Changing a nanobody against a Ferrovibrio response regulator

The site on this target, a response regulator from Ferrovibrio (possibly a single domain of it), poses a mixed chemical problem. One helix presents a tryptophan among long, positively charged side chains, while the surface next to it combines aliphatic residues with glutamates. A binder has to cover the nonpolar parts while giving the polar groups a substitute for the water they lose.

Target sequence: MPHTHMMMLAAQQPPKAAVVLVVEDDDLVRLMTVDYLESCGYLVLEADNAAKARAWFERQAIDLMFTDVQMPGDMDGIALAEWARANHPTVPVIVTSGVASELARYAAGLMMAKPYDLDAVHARIQAALGKRILPSG

Starting nanobody (VHH): QVKLEESGGGLVQAGGSLRLSCAASGSTFNIYSMGWFRQAPGKEREFVADIVPKWDRTYYADSVKGRFTIYRDNYKNTVYLQMNSLKPEDTAVYYCNAFDEKTPEDYWGQGTQVTVSS

This is the structural model for those sequences.
């Protein structure tokens, strides 16, 4: 059994798809975003408020969160992003808003101004995932 | 709305196995992320395992990885927790949970007791 072990293992294991959490209270916007990102090969989890988003962090491993600022409940998207930074610091968060003052409030992370193309969302997610902690050496 | 009924708990020797079942009734079982949580006397409820319906992606607490397996049968509207290599520390009431992105409250079963004797 000393032959081509590495080659056989590589053929048996497809690359693990990244898990993206989309937080958006508008059902149609959320559906369109989720559908597009799934077509890009992501595994997408959905939340329509911050409490649901936080519950996902307890019960699933999440690679990136993409959240709108404006949503009902106990936190807006900026507060949610700050919570995630404090509690899950290896998970990049992209925050999106169409309101310049909201974007100015969140200086600590990745932001996307509305309007945007969904292709730009995909590109920003790829860039954020590529900048996560890299192995030494 | 979803009603959840757990079964399969009981007394087992350390090193043994049990399979818990959670039968769901109500609409659209297959849209929920189904999970298992447990609570030992005097302790906080803790997460055990979850399975997302779309891709059957699973996630496990570190304390049970490699010993427990969650899976679902959409025909029977049932989620299972196969528990192998049981330890006395696994003794708890096990609760089934249904979760989705819109529900203001999670849906919970009544719980089933698992007791692992040394």

All structures and binding outcomes here are computed predictions, not measurements. Residues are numbered sequentially along each chain, without an antibody numbering scheme. Each round changes the template, meaning the best design so far, and is compared with it.

1. F99E changes the binder's Phe99 in CDR3, which rests against target Lys52, Ala55, Trp56 and Arg59. Once this change is made, the binder is predicted to bind far more loosely, and Phe99 stays. The variant has no reliable placement on the target. A likely reason is that a carboxylate cannot replace a ring that covers so much nonpolar surface.

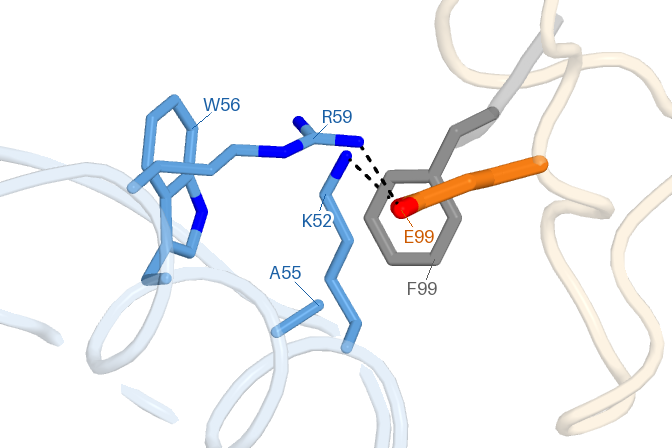
F99E is shown with the old side chain in gray, the new one in orange, and target Lys52, Ala55, Trp56 and Arg59 in blue. The close-ups each come from a single predicted structure, whose polar contacts are dashed; the text counts only contacts that most of the models share.

2. G35E changes the binder's Gly35 in CDR1, which only grazes target Arg59. Against the target, the variant is predicted to perform far worse than the template, and it is dropped. No dependable complex emerges. Glycine's slight contact may conceal a tight space with no room for glutamate.

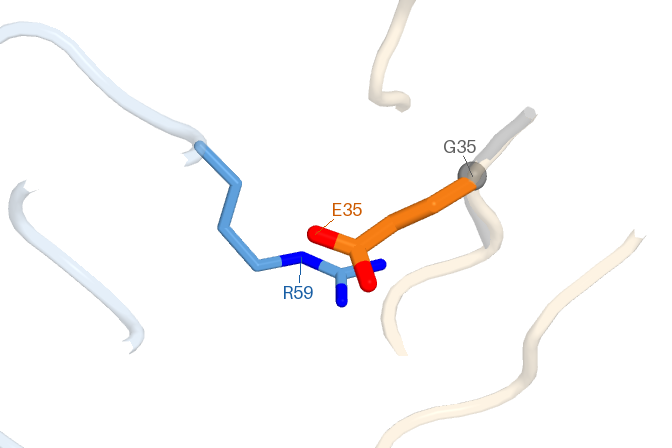
G35E is overlaid on the template's pose beside target Arg59.

3. F99W enlarges the binder ring that lies on target Lys52, Ala55, Trp56 and Arg59. Once it is introduced, the nanobody becomes a weaker binder in the prediction, so Phe99 remains. Tryptophan reaches the same residues, but binder Ser33 loses contact with target Trp56, and binder Asp106 loses its salt bridge to target Lys52. The larger ring probably disturbs the fit around it.

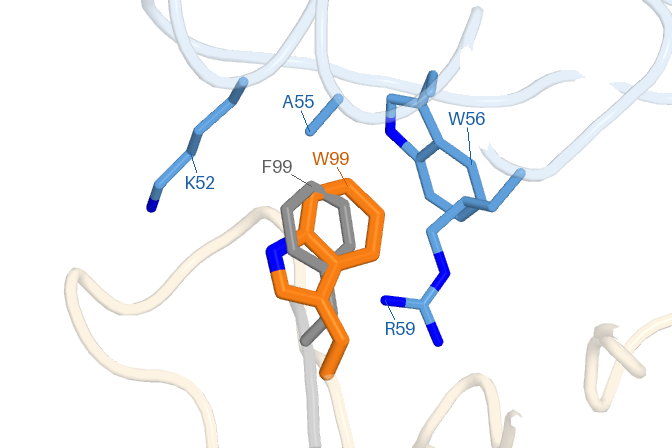
F99W is shown with target Lys52, Ala55, Trp56 and Arg59.

4. D50G and D100E come together. Binder Asp50 in CDR2 lies against target Arg59, forms a salt bridge with it and hydrogen-bonds to target Gln60, while binder Asp100 in CDR3 makes a backbone hydrogen bond to target Lys52. With both changes in place, the binder is expected to bind far more loosely, and neither is kept. Its position becomes uncertain. Removing the arginine's charge partner is a plausible cause, though the changes are not tested separately.

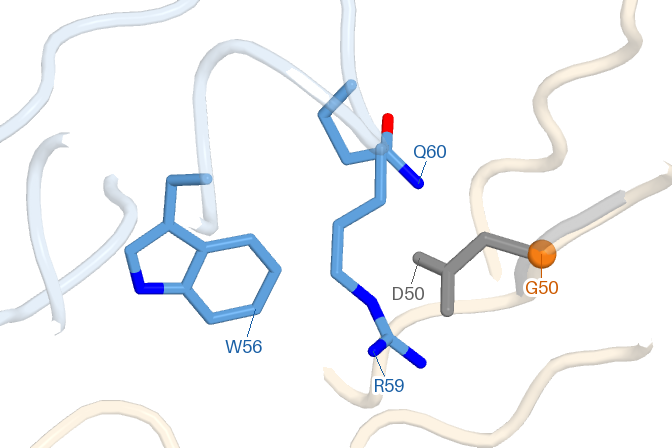
D50G is overlaid on the template's pose with target Trp56, Arg59 and Gln60.

5. D100S changes only binder Asp100, whose backbone bonds to target Lys52. The variant is predicted to perform better than the template and takes its place. Ser100 keeps the backbone bond, while the salt bridge from binder Asp106 to target Lys52 disappears. These contacts do not explain the gain.

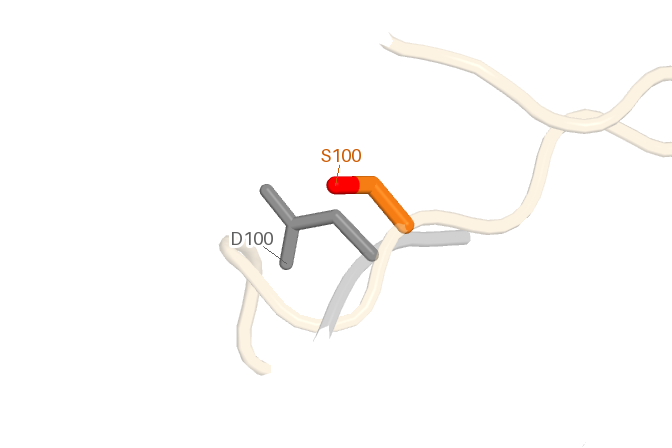
D100S is shown with no target residue near enough to draw.

6. S33N changes binder Ser33 in CDR1, which touches target Trp56 and has a backbone hydrogen bond to target Arg59. Once it is introduced, the nanobody becomes a weaker binder as modelled, and Ser33 stays. Asparagine preserves these contacts, and elsewhere binder Trp55 reaches target Val44 and binder Arg57 bonds to target Gln60. The contacts give no reason for the decline, but the larger side chain may be crowded.

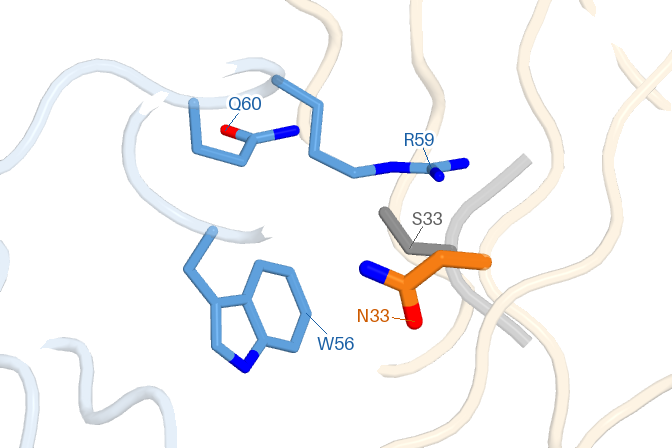
S33N is shown with target Trp56, Arg59 and Gln60.

7. Y59Q changes binder Tyr59 in CDR2, which lies across target Arg59, Gln60 and Ala61. With glutamine there, the binder is predicted to bind about as before, and the template is unchanged. Gln59 touches the target's Arg59 and Gln60 but not Ala61, which suggests that the ring's full coverage is dispensable.

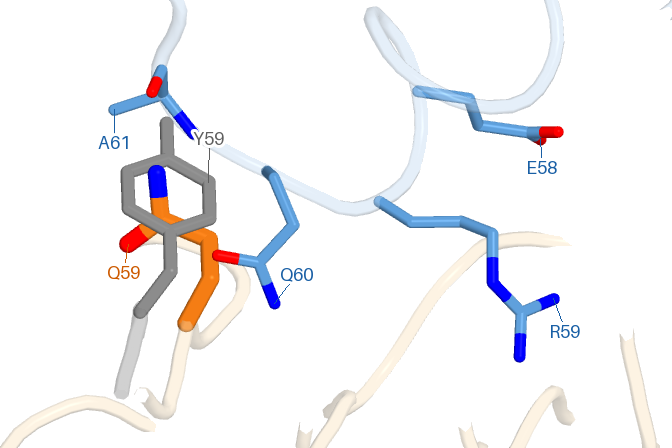
Y59Q is shown with target Glu58, Arg59, Gln60 and Ala61.

8. Y59F removes the hydroxyl from the same binder tyrosine over target Arg59, Gln60 and Ala61. The variant's computed performance is on par with the template, which retains Tyr59. Phenylalanine covers the same residues, so the hydroxyl appears to add little.

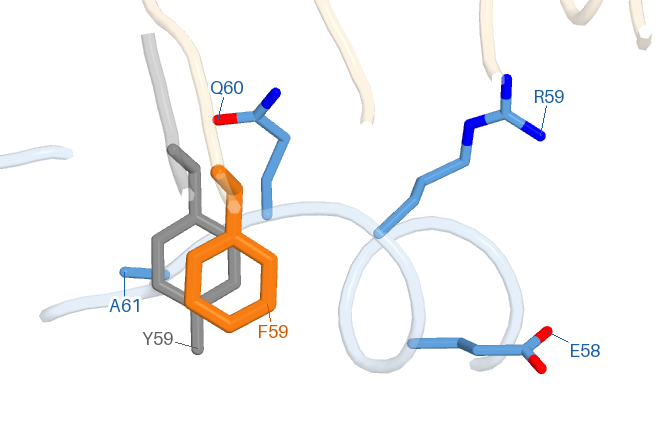
Y59F appears beside target Glu58, Arg59, Gln60 and Ala61.

9. G35P puts proline at binder Gly35, on the edge of contact with target Arg59. Once it is introduced, the nanobody is predicted to become a far weaker binder, and the change is discarded. There is no trustworthy bound arrangement. Like glutamate, proline adds bulk where there may be no room, and it could also distort the backbone.

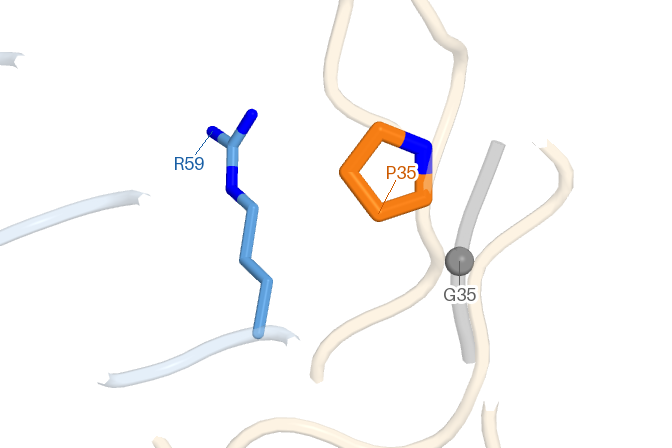
G35P is shown beside target Arg59.

10. Y32F and W55Y come together. Binder Tyr32 in CDR1 has no lasting target contact, and binder Trp55 in CDR2 leans on target Tyr42 and Leu43. With both changes made, the binder is predicted to bind more tightly, and both enter the template. Tyr55 touches target Leu43 and hydrogen-bonds to the target's Glu38 and Val44 backbone, while binder Arg57 gains a hydrogen bond to target Gln60. Phe32 still makes no consistent contact. Tyrosine plausibly suits this partly polar patch by offering both a ring and a hydroxyl, but the gain belongs to the pair.

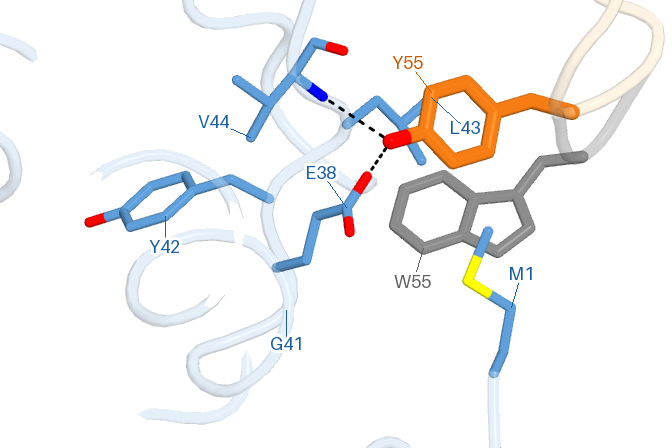
W55Y is shown with target residues including Glu38, Tyr42, Leu43 and Val44.

11. Y55P replaces the binder tyrosine that now engages target Glu38, Leu43 and Val44. The variant is predicted to perform far worse than the template, so Tyr55 stays. Pro55 has no stable contact with the target. Binder Lys54 loses its salt bridge to target Glu38, and binder Arg57 loses its bond to target Gln60 while gaining contact with target Leu43. Proline lacks the aromatic ring and hydroxyl, and it probably reshapes the loop as well.

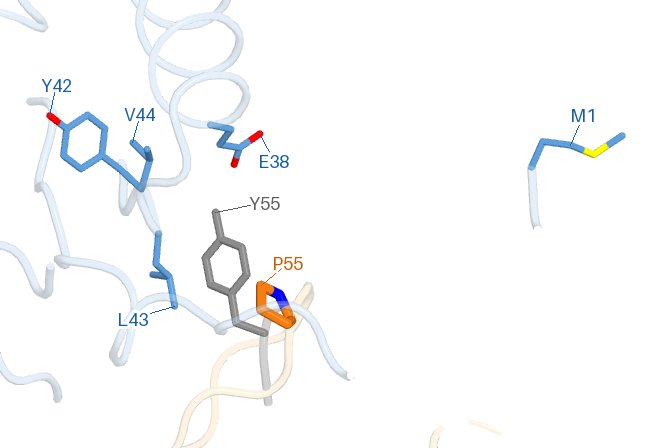
Y55P appears with target residues including Glu38, Tyr42, Leu43 and Val44.

12. Y59D puts an acid in place of binder Tyr59, which covers target Arg59, Gln60 and Ala61. Once it is introduced, the nanobody is modelled as neither a tighter nor a weaker binder, and the template stands. Asp59 touches target Gln60 and hydrogen-bonds to the backbone of target Ala61. Binder Glu101 loses a salt bridge to target Arg30 but also escapes the like charge of target Asp48. Binder position 59 seems to accept very different chemistries.

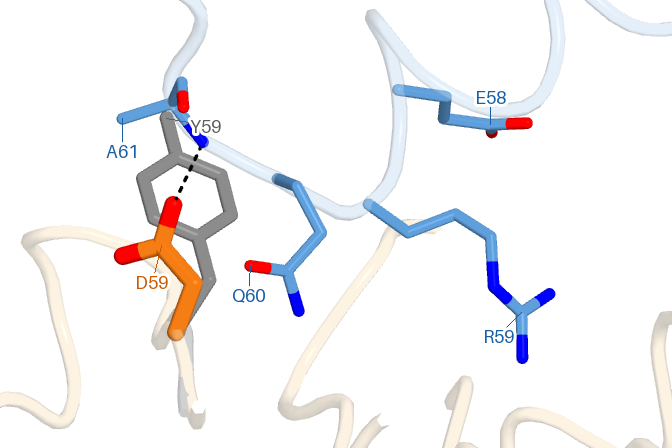
Y59D is shown with target Glu58, Arg59, Gln60 and Ala61.

13. N97K and P104L both change the binder's CDR3, where Asn97 hydrogen-bonds to target Arg59 and Pro104 just brushes target Lys52. With this pair, the binder is expected to bind far more loosely, and neither change is carried forward. No convincing complex is found. Lysine could repel the target arginine, although the loss of proline may also matter.

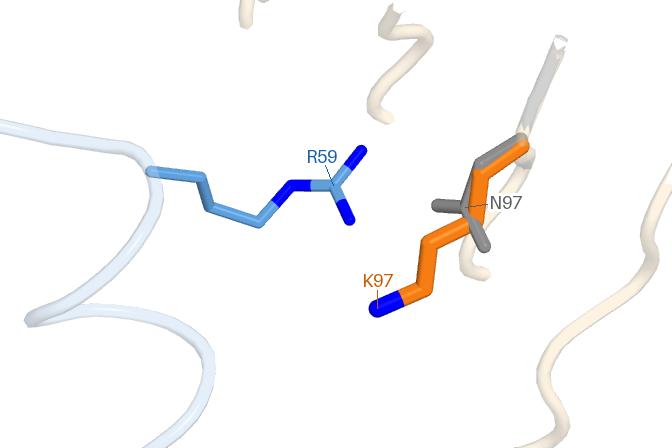
N97K is overlaid on the template's pose beside target Arg59.

14. S33Q lengthens binder Ser33, next to target Trp56 and Arg59. Against the target, the variant is computed to perform far worse than the template and is set aside. It cannot be placed with confidence. Together with the asparagine result, this suggests a size limit that applies even to neutral, polar side chains.

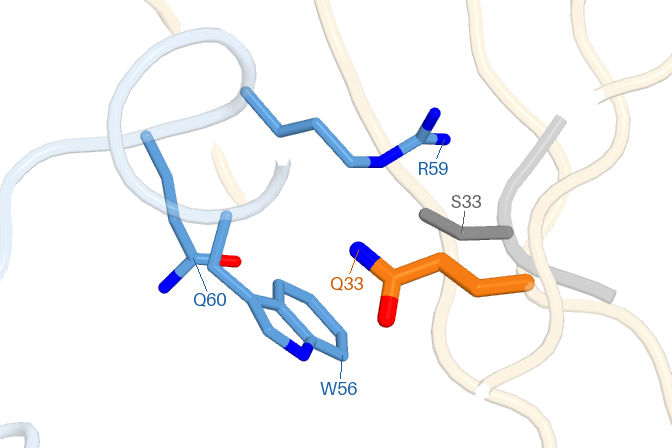
S33Q is shown with target Trp56, Arg59 and Gln60.

15. D50N and P104G change binder Asp50, the partner of target Arg59 and Gln60, and binder Pro104, which lightly touches target Lys52. Once they are introduced, the nanobody becomes a far weaker binder in the prediction, and both are dropped. The bound arrangement is unresolved. As in round 4, a negative charge beside the arginine is lost, but glycine may also loosen CDR3, so the cause is not isolated.

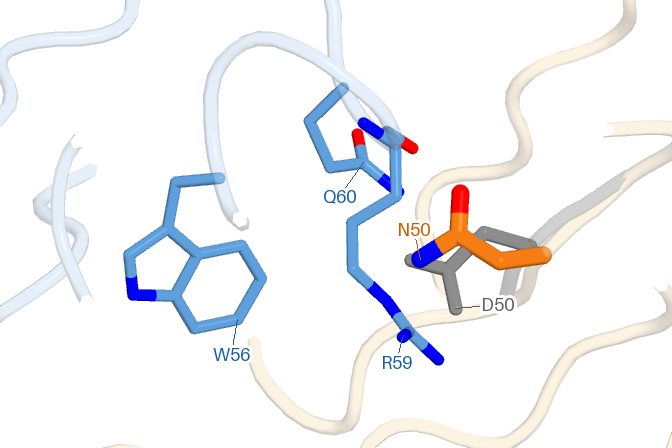
D50N is overlaid on the template's pose with target Trp56, Arg59 and Gln60.

16. S33R places arginine where binder Ser33 meets target Trp56 and Arg59. With this change, the binder is predicted to bind far more loosely, and serine is retained. No reliable contacts can be read. Crowding would account for all three replacements here, and repulsion from target Arg59 may add to it.

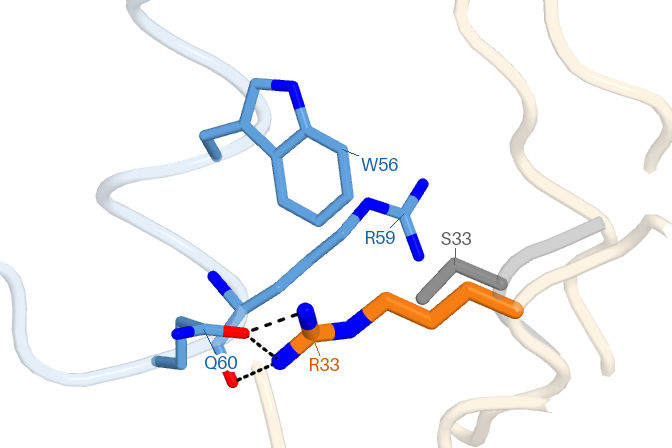
S33R appears beside target Trp56, Arg59 and Gln60.

17. R57I changes binder Arg57 in CDR2, which touches target Val19 and Gln60 and hydrogen-bonds to the latter. The variant is predicted to perform better than the template and replaces it. Ile57 keeps only the packing against target Gln60, while binder Tyr55 now also rests on target Val44. A compact, uncharged side chain may let the loop settle more closely.

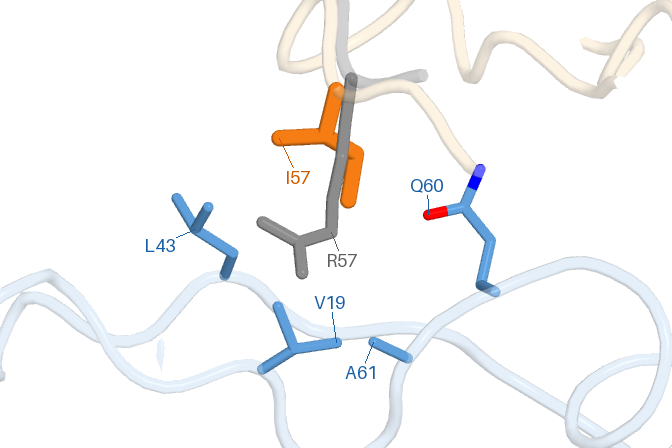
R57I is shown with target Val19, Leu43, Gln60 and Ala61.

The best design overall carries Y32F, W55Y, R57I and D100S. It is predicted to bind far better than the starting nanobody, and its interface is modelled with confidence.

Final sequence: QVKLEESGGGLVQAGGSLRLSCAASGSTFNIFSMGWFRQAPGKEREFVADIVPKYDITYYADSVKGRFTIYRDNYKNTVYLQMNSLKPEDTAVYYCNAFSEKTPEDYWGQGTQVTVSS

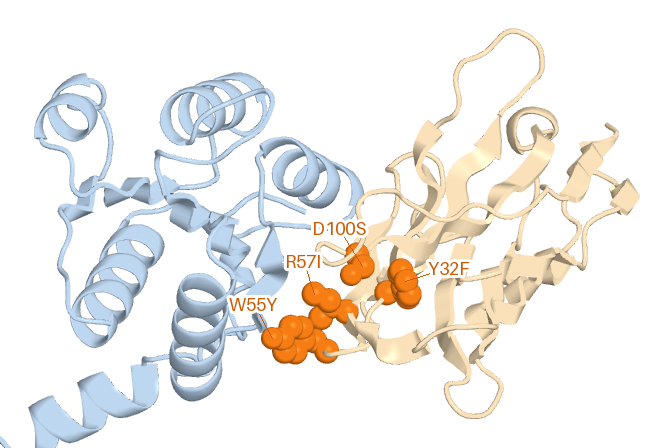
The final complex is shown with the target in pale blue, the binder in pale orange, and side chains that differ from the start as orange spheres.

The predictions favor a binder that fits closely around target Trp56 and Arg59. Binder position 99 does better with phenylalanine than with an acid or a larger ring, and positions 33 and 35 do best as serine and glycine. Binder Asp50 and Asn97 give target Arg59 a counter-charge and a hydrogen bond. Both look worth keeping, although the evidence comes only from paired changes.

On the neighboring patch, the favored binder has Tyr55, introduced along with Phe32, against target Glu38, Leu43 and Val44, and its Lys54 pairs with that glutamate. Isoleucine is preferred to arginine at binder position 57 and serine to aspartate at 100, while position 59 tolerates aromatic, amide and acidic side chains. In the binder, the predictions argue against added bulk at 33, 35 or 99, against proline at 35 or 55 and, more tentatively, against removing negative charge or adding positive charge near target Arg59.